# A nanobody against a subtilisin inhibitor domain-containing protein

The target is a subtilisin inhibitor domain-containing protein from Pseudonocardiaceae: MAFFEPIGACVLALACMAPAQPAESTFQLTSHDTRGRVGTVSLTCEPTGGSHPRRGNACDKLSEVDGKFDRLRAEPRACTLEYNPVDVSAVGKWRGEPVTFRTSYANPCVADNESAGVFTF

The starting nanobody, numbered sequentially along its chain: QVQLQESGGGLVQAGGSLRLSCTTSGFTNSIAILSWFRQAPGEEREFVGRIFVLDGSTRYADSVKGRFTISRDNAKNTFYLQMNSLKTEDTAVYYCAAVPQNERELYWGQGTQVTVSS

Predicted complex (target, then binder):
């Protein structure tokens, strides 16, 4: 039966089933440097989920900028001048609105800093 | 099991063209990134180019820009490296490497030899 009394069914039931809530925001994120450091992750926000290892931070940082990846910032820190471009992309939706973002950072240190860790995975 | 198989290598005269193929099989998730690397004897492996599959964007090393092009077949299991205006310094073993969605490490092919004679 699909229609359980929530309280009564849960007391002795082996499992209570609530419908999964779809996330308001979903992304596939990619990162690729020239040395073979590569990755793709899924990220969902509201609620937080996906395979991104720092998904809570990533969602918090994106919320601060209303999903505008080009406005991600962290506190400045020193990075080397190593030339090792990190190409990144994000494809998905922020609160229902389509988002496509691509950029390159000068190296992995710059990528971590300027993306506030959103492309660090 | 996951496999990448390069083919199309061989001997070509300088100024010539060659097309390499990378056939992928055994992946449970679709490929998100496909990259080409090359290694000459006594050298470190070097980046040649990559494609982000989802948006089609490409990047090439400066040494091959304008001469090499990455593409994909319509069946989506084979990627190509078109190499034009080949130079003797392009002589190397060429490797394809792939990252499936939601993964963070490259899976490597076995490599195919490209030799450019003067």
């Amino acid at each position: 039966m699909a229609f359980f009394e929530p309280i009564g069914a849960c007391v002795l039931a082996l499992a209570c089933m609530a419908p999964a809530q779809p996330a308001e925001s979903t992304f596939q994120l990619t990162s690729h440097d020239t040395r073979g450091r590569v990755g793709t992750v899924s990220l969902t926000c509201e609620p937080t989920g996906g395979s991104h290892p720092r998904r809570g931070n990533a969602c918090d940082k994106l919320s601060e900028v209303d999903g505008k990846f080009d406005r991600l910032r962290a506190e400045p820190r020193a990075c080397t001048l190593e030339y090792n471009p990190v190409d990144v992309s994000a494809v998905g939706k922020w609160r229902g609105e389509p988002v496509t973002f691509r950029t390159s950072y000068a190296n992995p240190c710059v990528a971590d800093n300027e993306s506030a860790g959103v492309f660090t995975f | 099991q996951v496999q990448l198989q390069e083919s199309g290598g061989g001997l070509v005269q300088a100024g010539g063209s060659l097309r390499l193929s990378c056939t992928t099989s055994g992946f449970t998730n679709s490929i998100a990134i496909l990259s080409w690397f090359r290694q000459a004897p006594g050298e470190e492996r070097e980046f040649v180019g990559r494609i982000f599959v989802l948006d089609g964007s490409t990047r090439y090393a400066d040494s091959v820009k304008g001469r090499f092009t990455i593409s994909r077949d319509n069946a989506k299991n084979t990627f190509y490296l078109q190499m034009n205006s080949l130079k003797t310094e392009d002589t190397a073993v060429y490797y394809c490497a792939a990252v499936p969605q939601n993964e963070r490490e490259l899976y490597w092919g076995q490599g195919t030899q490209v030799t450019v004679s003067s």

All structures and outcomes here are computational predictions about the binding interface, not measurements.

## CDR loops on the target's strands

The first candidate makes Phe52Leu + Asp55Tyr + Asn102Gln in the nanobody. In CDR2, Phe52 lies against target Thr30, His32 and Asp87 to Ser89, and Asp55 forms a salt bridge with target Arg102. In CDR3, Asn102 hydrogen-bonds to target Gln28, Thr40 and Ser42. The candidate ranks far lower than its parent sequence, the starting nanobody. No reliable binding pose emerges, so the loss of the charge pair is only one possible cause.

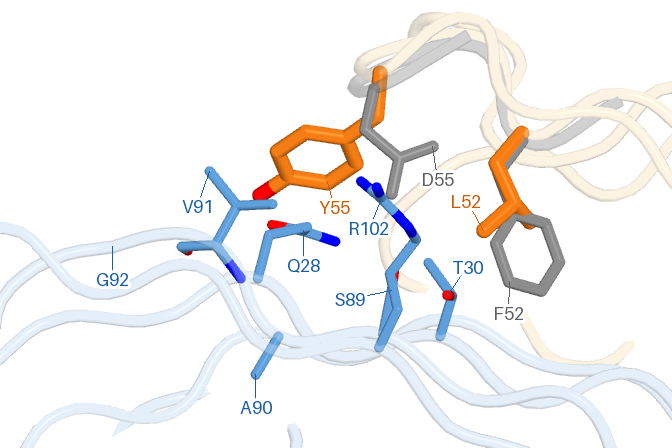
Phe52Leu and Asp55Tyr overlaid on the parent pose near target Thr30, Ser89 and Arg102, with old side chains gray, new ones orange and target residues blue. Throughout, dashed lines are the polar contacts of just the one model drawn; the discussion ignores those that don't recur across predictions.

Next comes Ile33Tyr + Ser35Asn + Pro100Leu. Ile33 of CDR1 touches target His32 and Thr40, Ser35 hydrogen-bonds to that histidine, and the Pro100 backbone bonds to that threonine. The set is predicted to be very damaging, and the nanobody cannot be placed with confidence. All three side chains grow, so crowding is plausible.

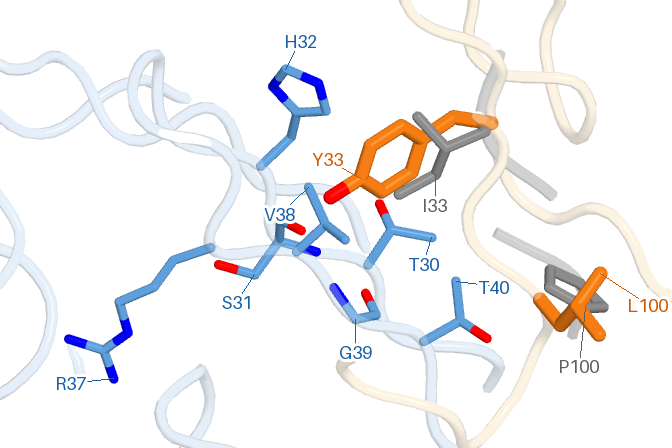
Ile33Tyr and Pro100Leu overlaid on the parent pose beside target His32 and Thr40.

In Leu54Ala + Pro100Gly + Arg104Val, the same proline changes along with Leu54, which contacts target Gln28 and Val91, and Arg104, which rests on target Gly39 and Phe121. The modelled interaction gets much weaker, with no dependable pose. Shorter side chains may give up packing, and glycine may loosen CDR3.

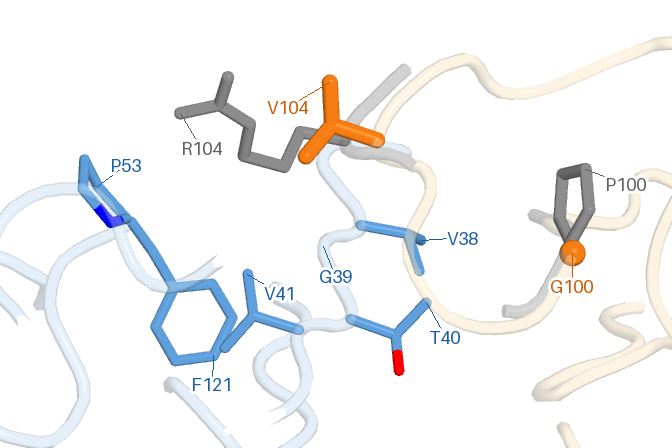
Arg104Val and Pro100Gly near target Gly39, Thr40 and Phe121.

Leu54Val + Asp55Trp + Asn102Gln revisits the leucine on target Val91, the aspartate paired with target Arg102 and the asparagine bonded to target Gln28, Thr40 and Ser42. It ranks far lower, and its placement is uncertain. Tryptophan cannot keep a salt bridge, and glutamine's extra carbon could misplace the hydrogen-bonding amide.

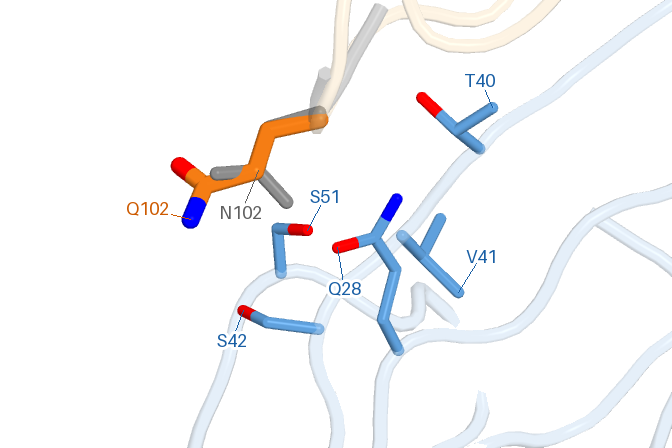
Asn102Gln beside target Gln28, Thr40 and Ser42.

## CDR2 around target Asp87, CDR3 around target Thr40

Arg50Ile + Ser57Met + Leu106Val replaces an arginine that lies against target His32 and forms a salt bridge with target Asp87. Ser57 touches target Arg102, and Leu106 covers target Gly36 and Val38. The prediction is a much weaker interaction without a trustworthy pose. Removing a positive partner for the target's aspartate may contribute.

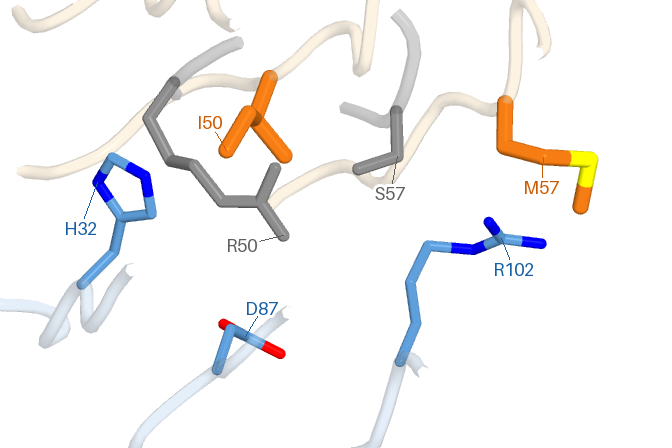
Arg50Ile and Ser57Met with target His32, Asp87 and Arg102.

Leu54Pro + Gln101Tyr + Asn102Ser alters the contact with target Val91 and the asparagine's hydrogen-bond network, together with Gln101, which only grazes target Gln28 and Thr40. This candidate ranks far below the parent sequence and has no convincing pose. Proline could distort CDR2, and serine may be too short to bond as asparagine does.

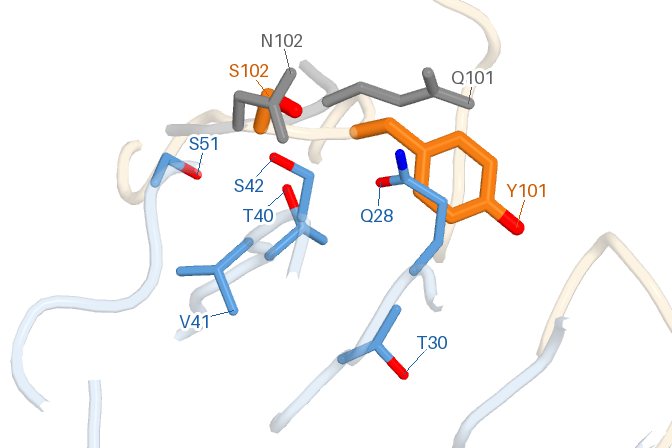
Asn102Ser and Gln101Tyr near target Gln28, Thr40 and Ser42.

Phe52Thr + Ser57Trp + Gln101Tyr changes the ring between target His32 and Asp87, the serine beside target Arg102 and the glutamine brushing target Gln28. It ranks far higher and becomes the parent sequence, with all three changes carried forward.

Trp57 spreads across target Asp87, Val88 and Arg102, and Tyr101 settles against target Gln28. Thr52 hardly reaches target His32, while Ile33 loses target Thr40 and Leu54 loses target Gln28. Tryptophan's broad face generally suits an arginine neighbour, so the new packing may outweigh these losses, though no single change can take the credit. Gln101Tyr also appears in the preceding candidate, a reminder that a poor combination does not rule out each of its members.

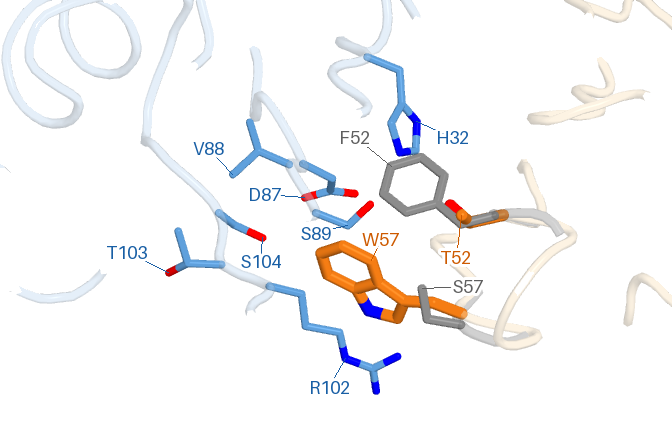
Phe52Thr and Ser57Trp among target His32, Asp87, Val88 and Arg102.

On this parent sequence, Ile33Leu + Trp57Ser + Pro100Ile changes the contact with target His32, the new tryptophan over target Asp87 and Arg102, and the proline whose backbone bonds to target Thr40. The modelled interaction weakens sharply, leaving the pose unresolved. Losing either tryptophan's surface or proline's rigidity could be responsible.

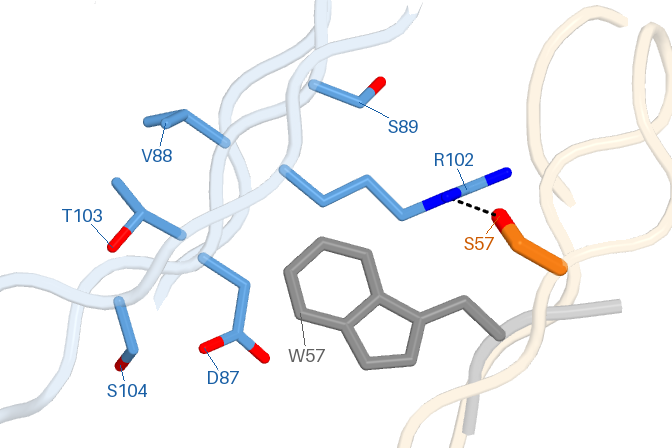
Trp57Ser beside target Asp87, Val88 and Arg102.

## CDR3 along target Val38 to Thr40

The next candidate is Ile33Leu + Val99Leu + Arg104Met. Ile33 touches target His32, Val99 touches target Val38, and Arg104 now lies on target Gly39 and hydrogen-bonds to the backbone of target Ser51. The combination is predicted to be advantageous, and all three changes join the parent sequence.

Leu33 keeps the histidine contact, Leu99 extends along target Val38, Gly39 and Thr40, and Met104 meets target Gly39 and Phe121. Tyr101 also gains contact with target Thr40, although the bonds from nanobody positions 102 and 104 to target Ser51 disappear. A reasonable inference is that nonpolar coverage of this strand and the nearby phenylalanine is worth more than those hydrogen bonds.

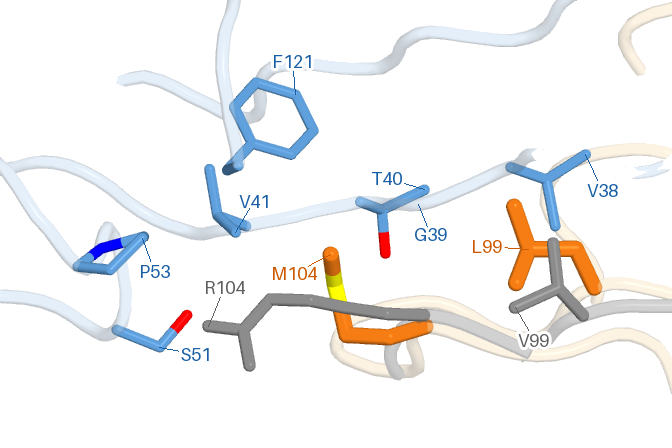
Arg104Met and Val99Leu with target Val38, Gly39, Thr40 and Phe121.

Trp57Asn + Tyr101Phe + Asn102Asp acts on two loops. Trp57 now covers target Asp87, Arg102 and Thr103, Tyr101 contacts target Gln28 and Thr40, and the Asn102 backbone bonds to that threonine. The result ranks far lower, with no reliable geometry. The lost indole ring, the missing hydroxyl and the added negative charge cannot be separated as causes.

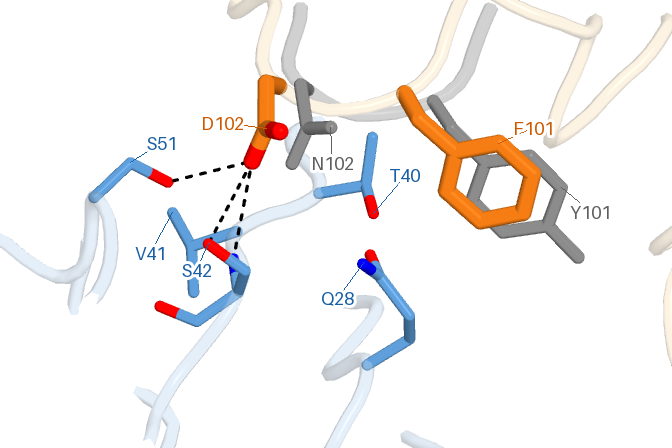
Asn102Asp and Tyr101Phe near target Gln28, Thr40 and Ser42.

## The surface from target His32 to Arg102

Leu33Asp + Arg50Tyr + Asp55Glu changes two residues touching target His32, of which Arg50 also pairs with target Asp87, and lengthens the partner of target Arg102. The modelled interaction gets much weaker.

Here there is a pose to inspect. Asp33 hydrogen-bonds to target His32, Tyr50 hydrogen-bonds to target Asp87, and nanobody Phe37 gains contact with target Gly36. However, the salt bridges from positions 50 and 55 are gone, with Glu55 merely skimming target Val91. The new hydrogen bonds apparently do not compensate, and keeping a charge does not ensure keeping its partner.

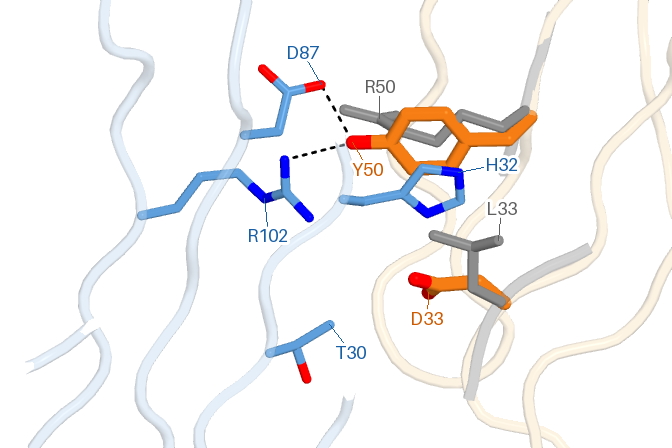
Arg50Tyr and Leu33Asp beside target His32 and Asp87.

With Leu54Phe + Trp57Asn + Leu106Tyr, the contacts in question are Leu54 on target Val91, Trp57 on target Asp87, Arg102 and Thr103, and Leu106 on target Gly36 and Val38. Together the changes are predicted to be strongly damaging.

Phe54 adds target Ser89, Tyr106 keeps the leucine's partners, and nanobody Phe37 reaches target Gly36. Asn57, however, retains only target Arg102. The shrunken contact at position 57 is the most visible explanation, although the two new rings may carry costs of their own.

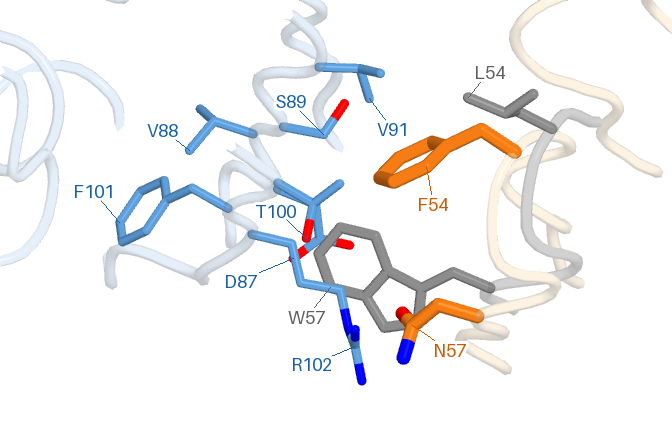
Trp57Asn and Leu54Phe with target Asp87, Ser89, Val91 and Arg102.

Thr52Gln + Trp57Leu + Glu103Tyr exchanges the same tryptophan, a threonine scarcely touching target His32, and a glutamate whose backbone hydrogen-bonds to target Thr40. It falls far below the parent sequence in rank, and no clear pose is found. Leucine, though hydrophobic, may be a poor substitute for a flat ring, but the other changes could also matter.

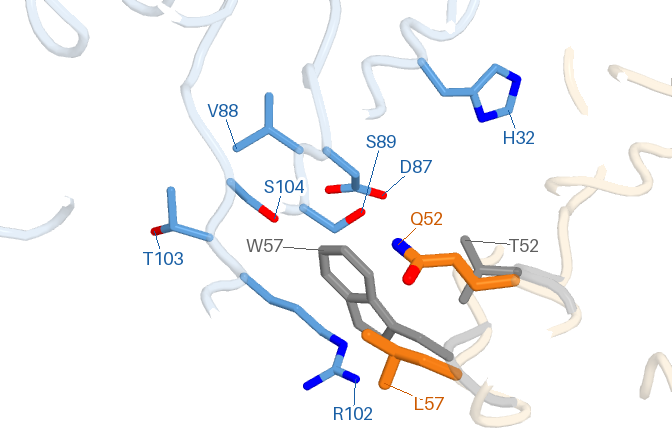
Trp57Leu and Thr52Gln near target His32, Asp87 and Arg102.

## Packing around target Val38, Phe121 and Arg102

Ala32Leu + Leu99Lys + Leu106Ser involves an alanine at the edge of target Thr40 and the two leucines that share target Val38. Predicted binding becomes far weaker, and the nanobody's position is uncertain. Putting a charge and a small polar group at a nonpolar contact is a likely cost, and the bulkier residue 32 may add to it.

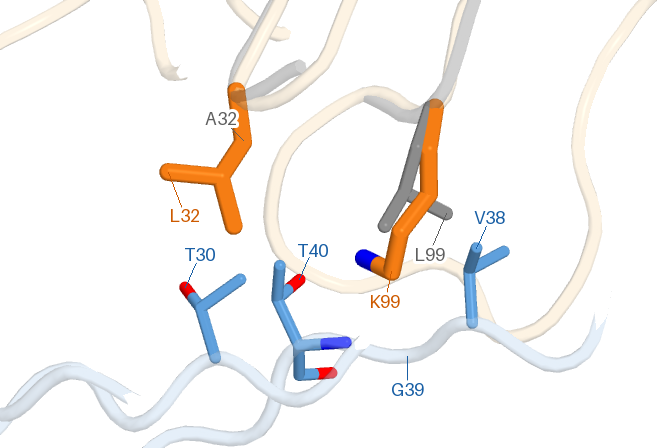
Leu99Lys and Ala32Leu overlaid on the parent pose by target Val38, Gly39 and Thr40.

Leu33Ile + Trp57Ser + Met104Arg restores three starting residues, replacing the leucine on target His32, the tryptophan on target Arg102 and its neighbours, and the methionine on target Gly39 and Phe121. The candidate ranks much lower and lacks a credible pose. Because an earlier parent sequence accommodates both Ile33 and Arg104, suspicion falls mainly on losing Trp57.

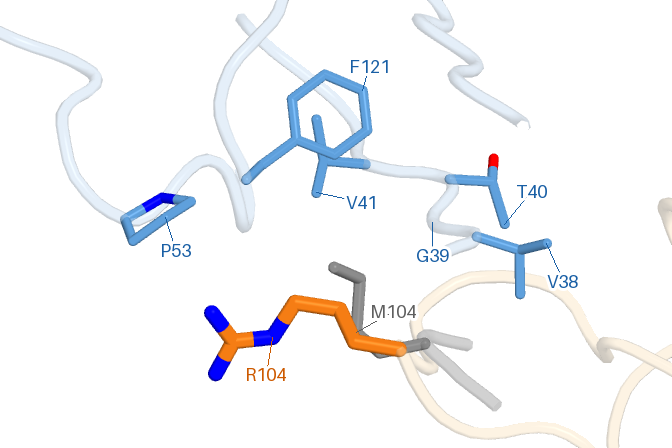
Met104Arg near target Gly39, Pro53 and Phe121.

Trp57Ser + Met104Asn + Glu105Lys changes those same tryptophan and methionine contacts, plus a glutamate that only brushes target Val38. The predicted effect is severely damaging. With no dependable pose to examine, the exchange of two large packing groups for smaller polar ones remains a tentative explanation.

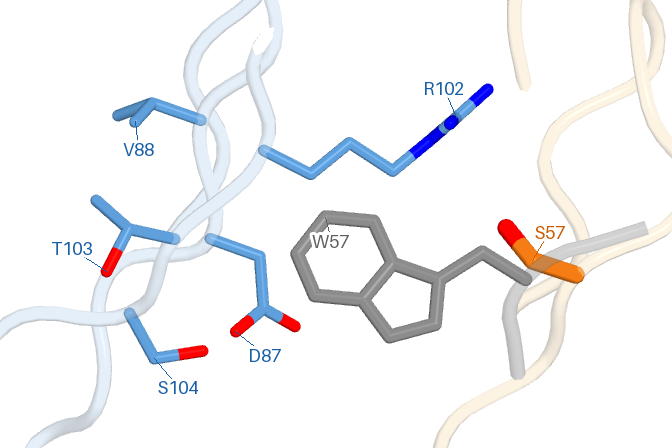
Trp57Ser with target Asp87, Arg102 and Thr103.

## The whole interface

The best design overall carries Ile33Leu + Phe52Thr + Ser57Trp + Val99Leu + Gln101Tyr + Arg104Met. It ranks far higher than the starting nanobody, and its interface is predicted with moderate confidence.

Its sequence is: QVQLQESGGGLVQAGGSLRLSCTTSGFTNSIALLSWFRQAPGEEREFVGRITVLDGWTRYADSVKGRFTISRDNAKNTFYLQMNSLKTEDTAVYYCAALPYNEMELYWGQGTQVTVSS

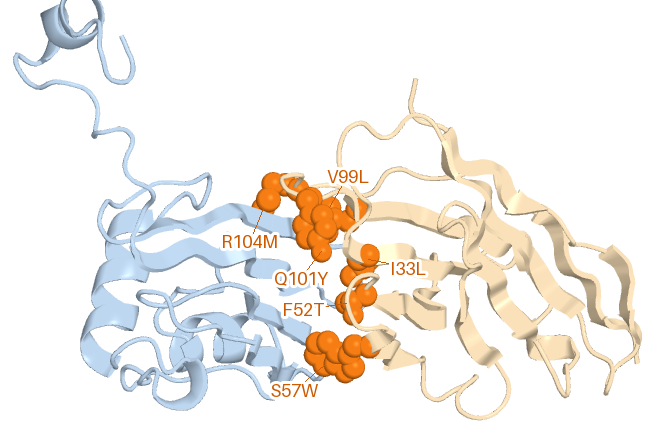
The whole final complex, with the target pale blue, the nanobody pale orange and side chains that differ from the start as orange spheres.

Around target Asp87 and Arg102, the predictions favor complementary charges beside a broad aromatic side chain. Nanobody Arg50 and Arg59 pair with the aspartate, Asp55 pairs with the arginine, and Trp57 lies across both. Every candidate that removes this tryptophan ranks far lower, though none changes it alone. With it present, a small threonine appears tolerated at position 52.

Along target Val38 to Thr40 and nearby Phe121, they favor nonpolar side chains such as nanobody Leu99, Met104 and Leu106, with the backbone of Asn102 and Glu103 bonding to target Thr40. Tyr101 adds aromatic packing against target Gln28, while Leu33, framework Phe47 and Leu54 cover target His32, Thr34 and Val91 respectively.

The predictions disfavor combinations that break the salt bridges, shrink Trp57, put polar residues in place of the CDR3 leucines and methionine, or replace nanobody Pro100 or Asn102. Since the changes always come in groups, these preferences are firmer for whole patches than for any one position.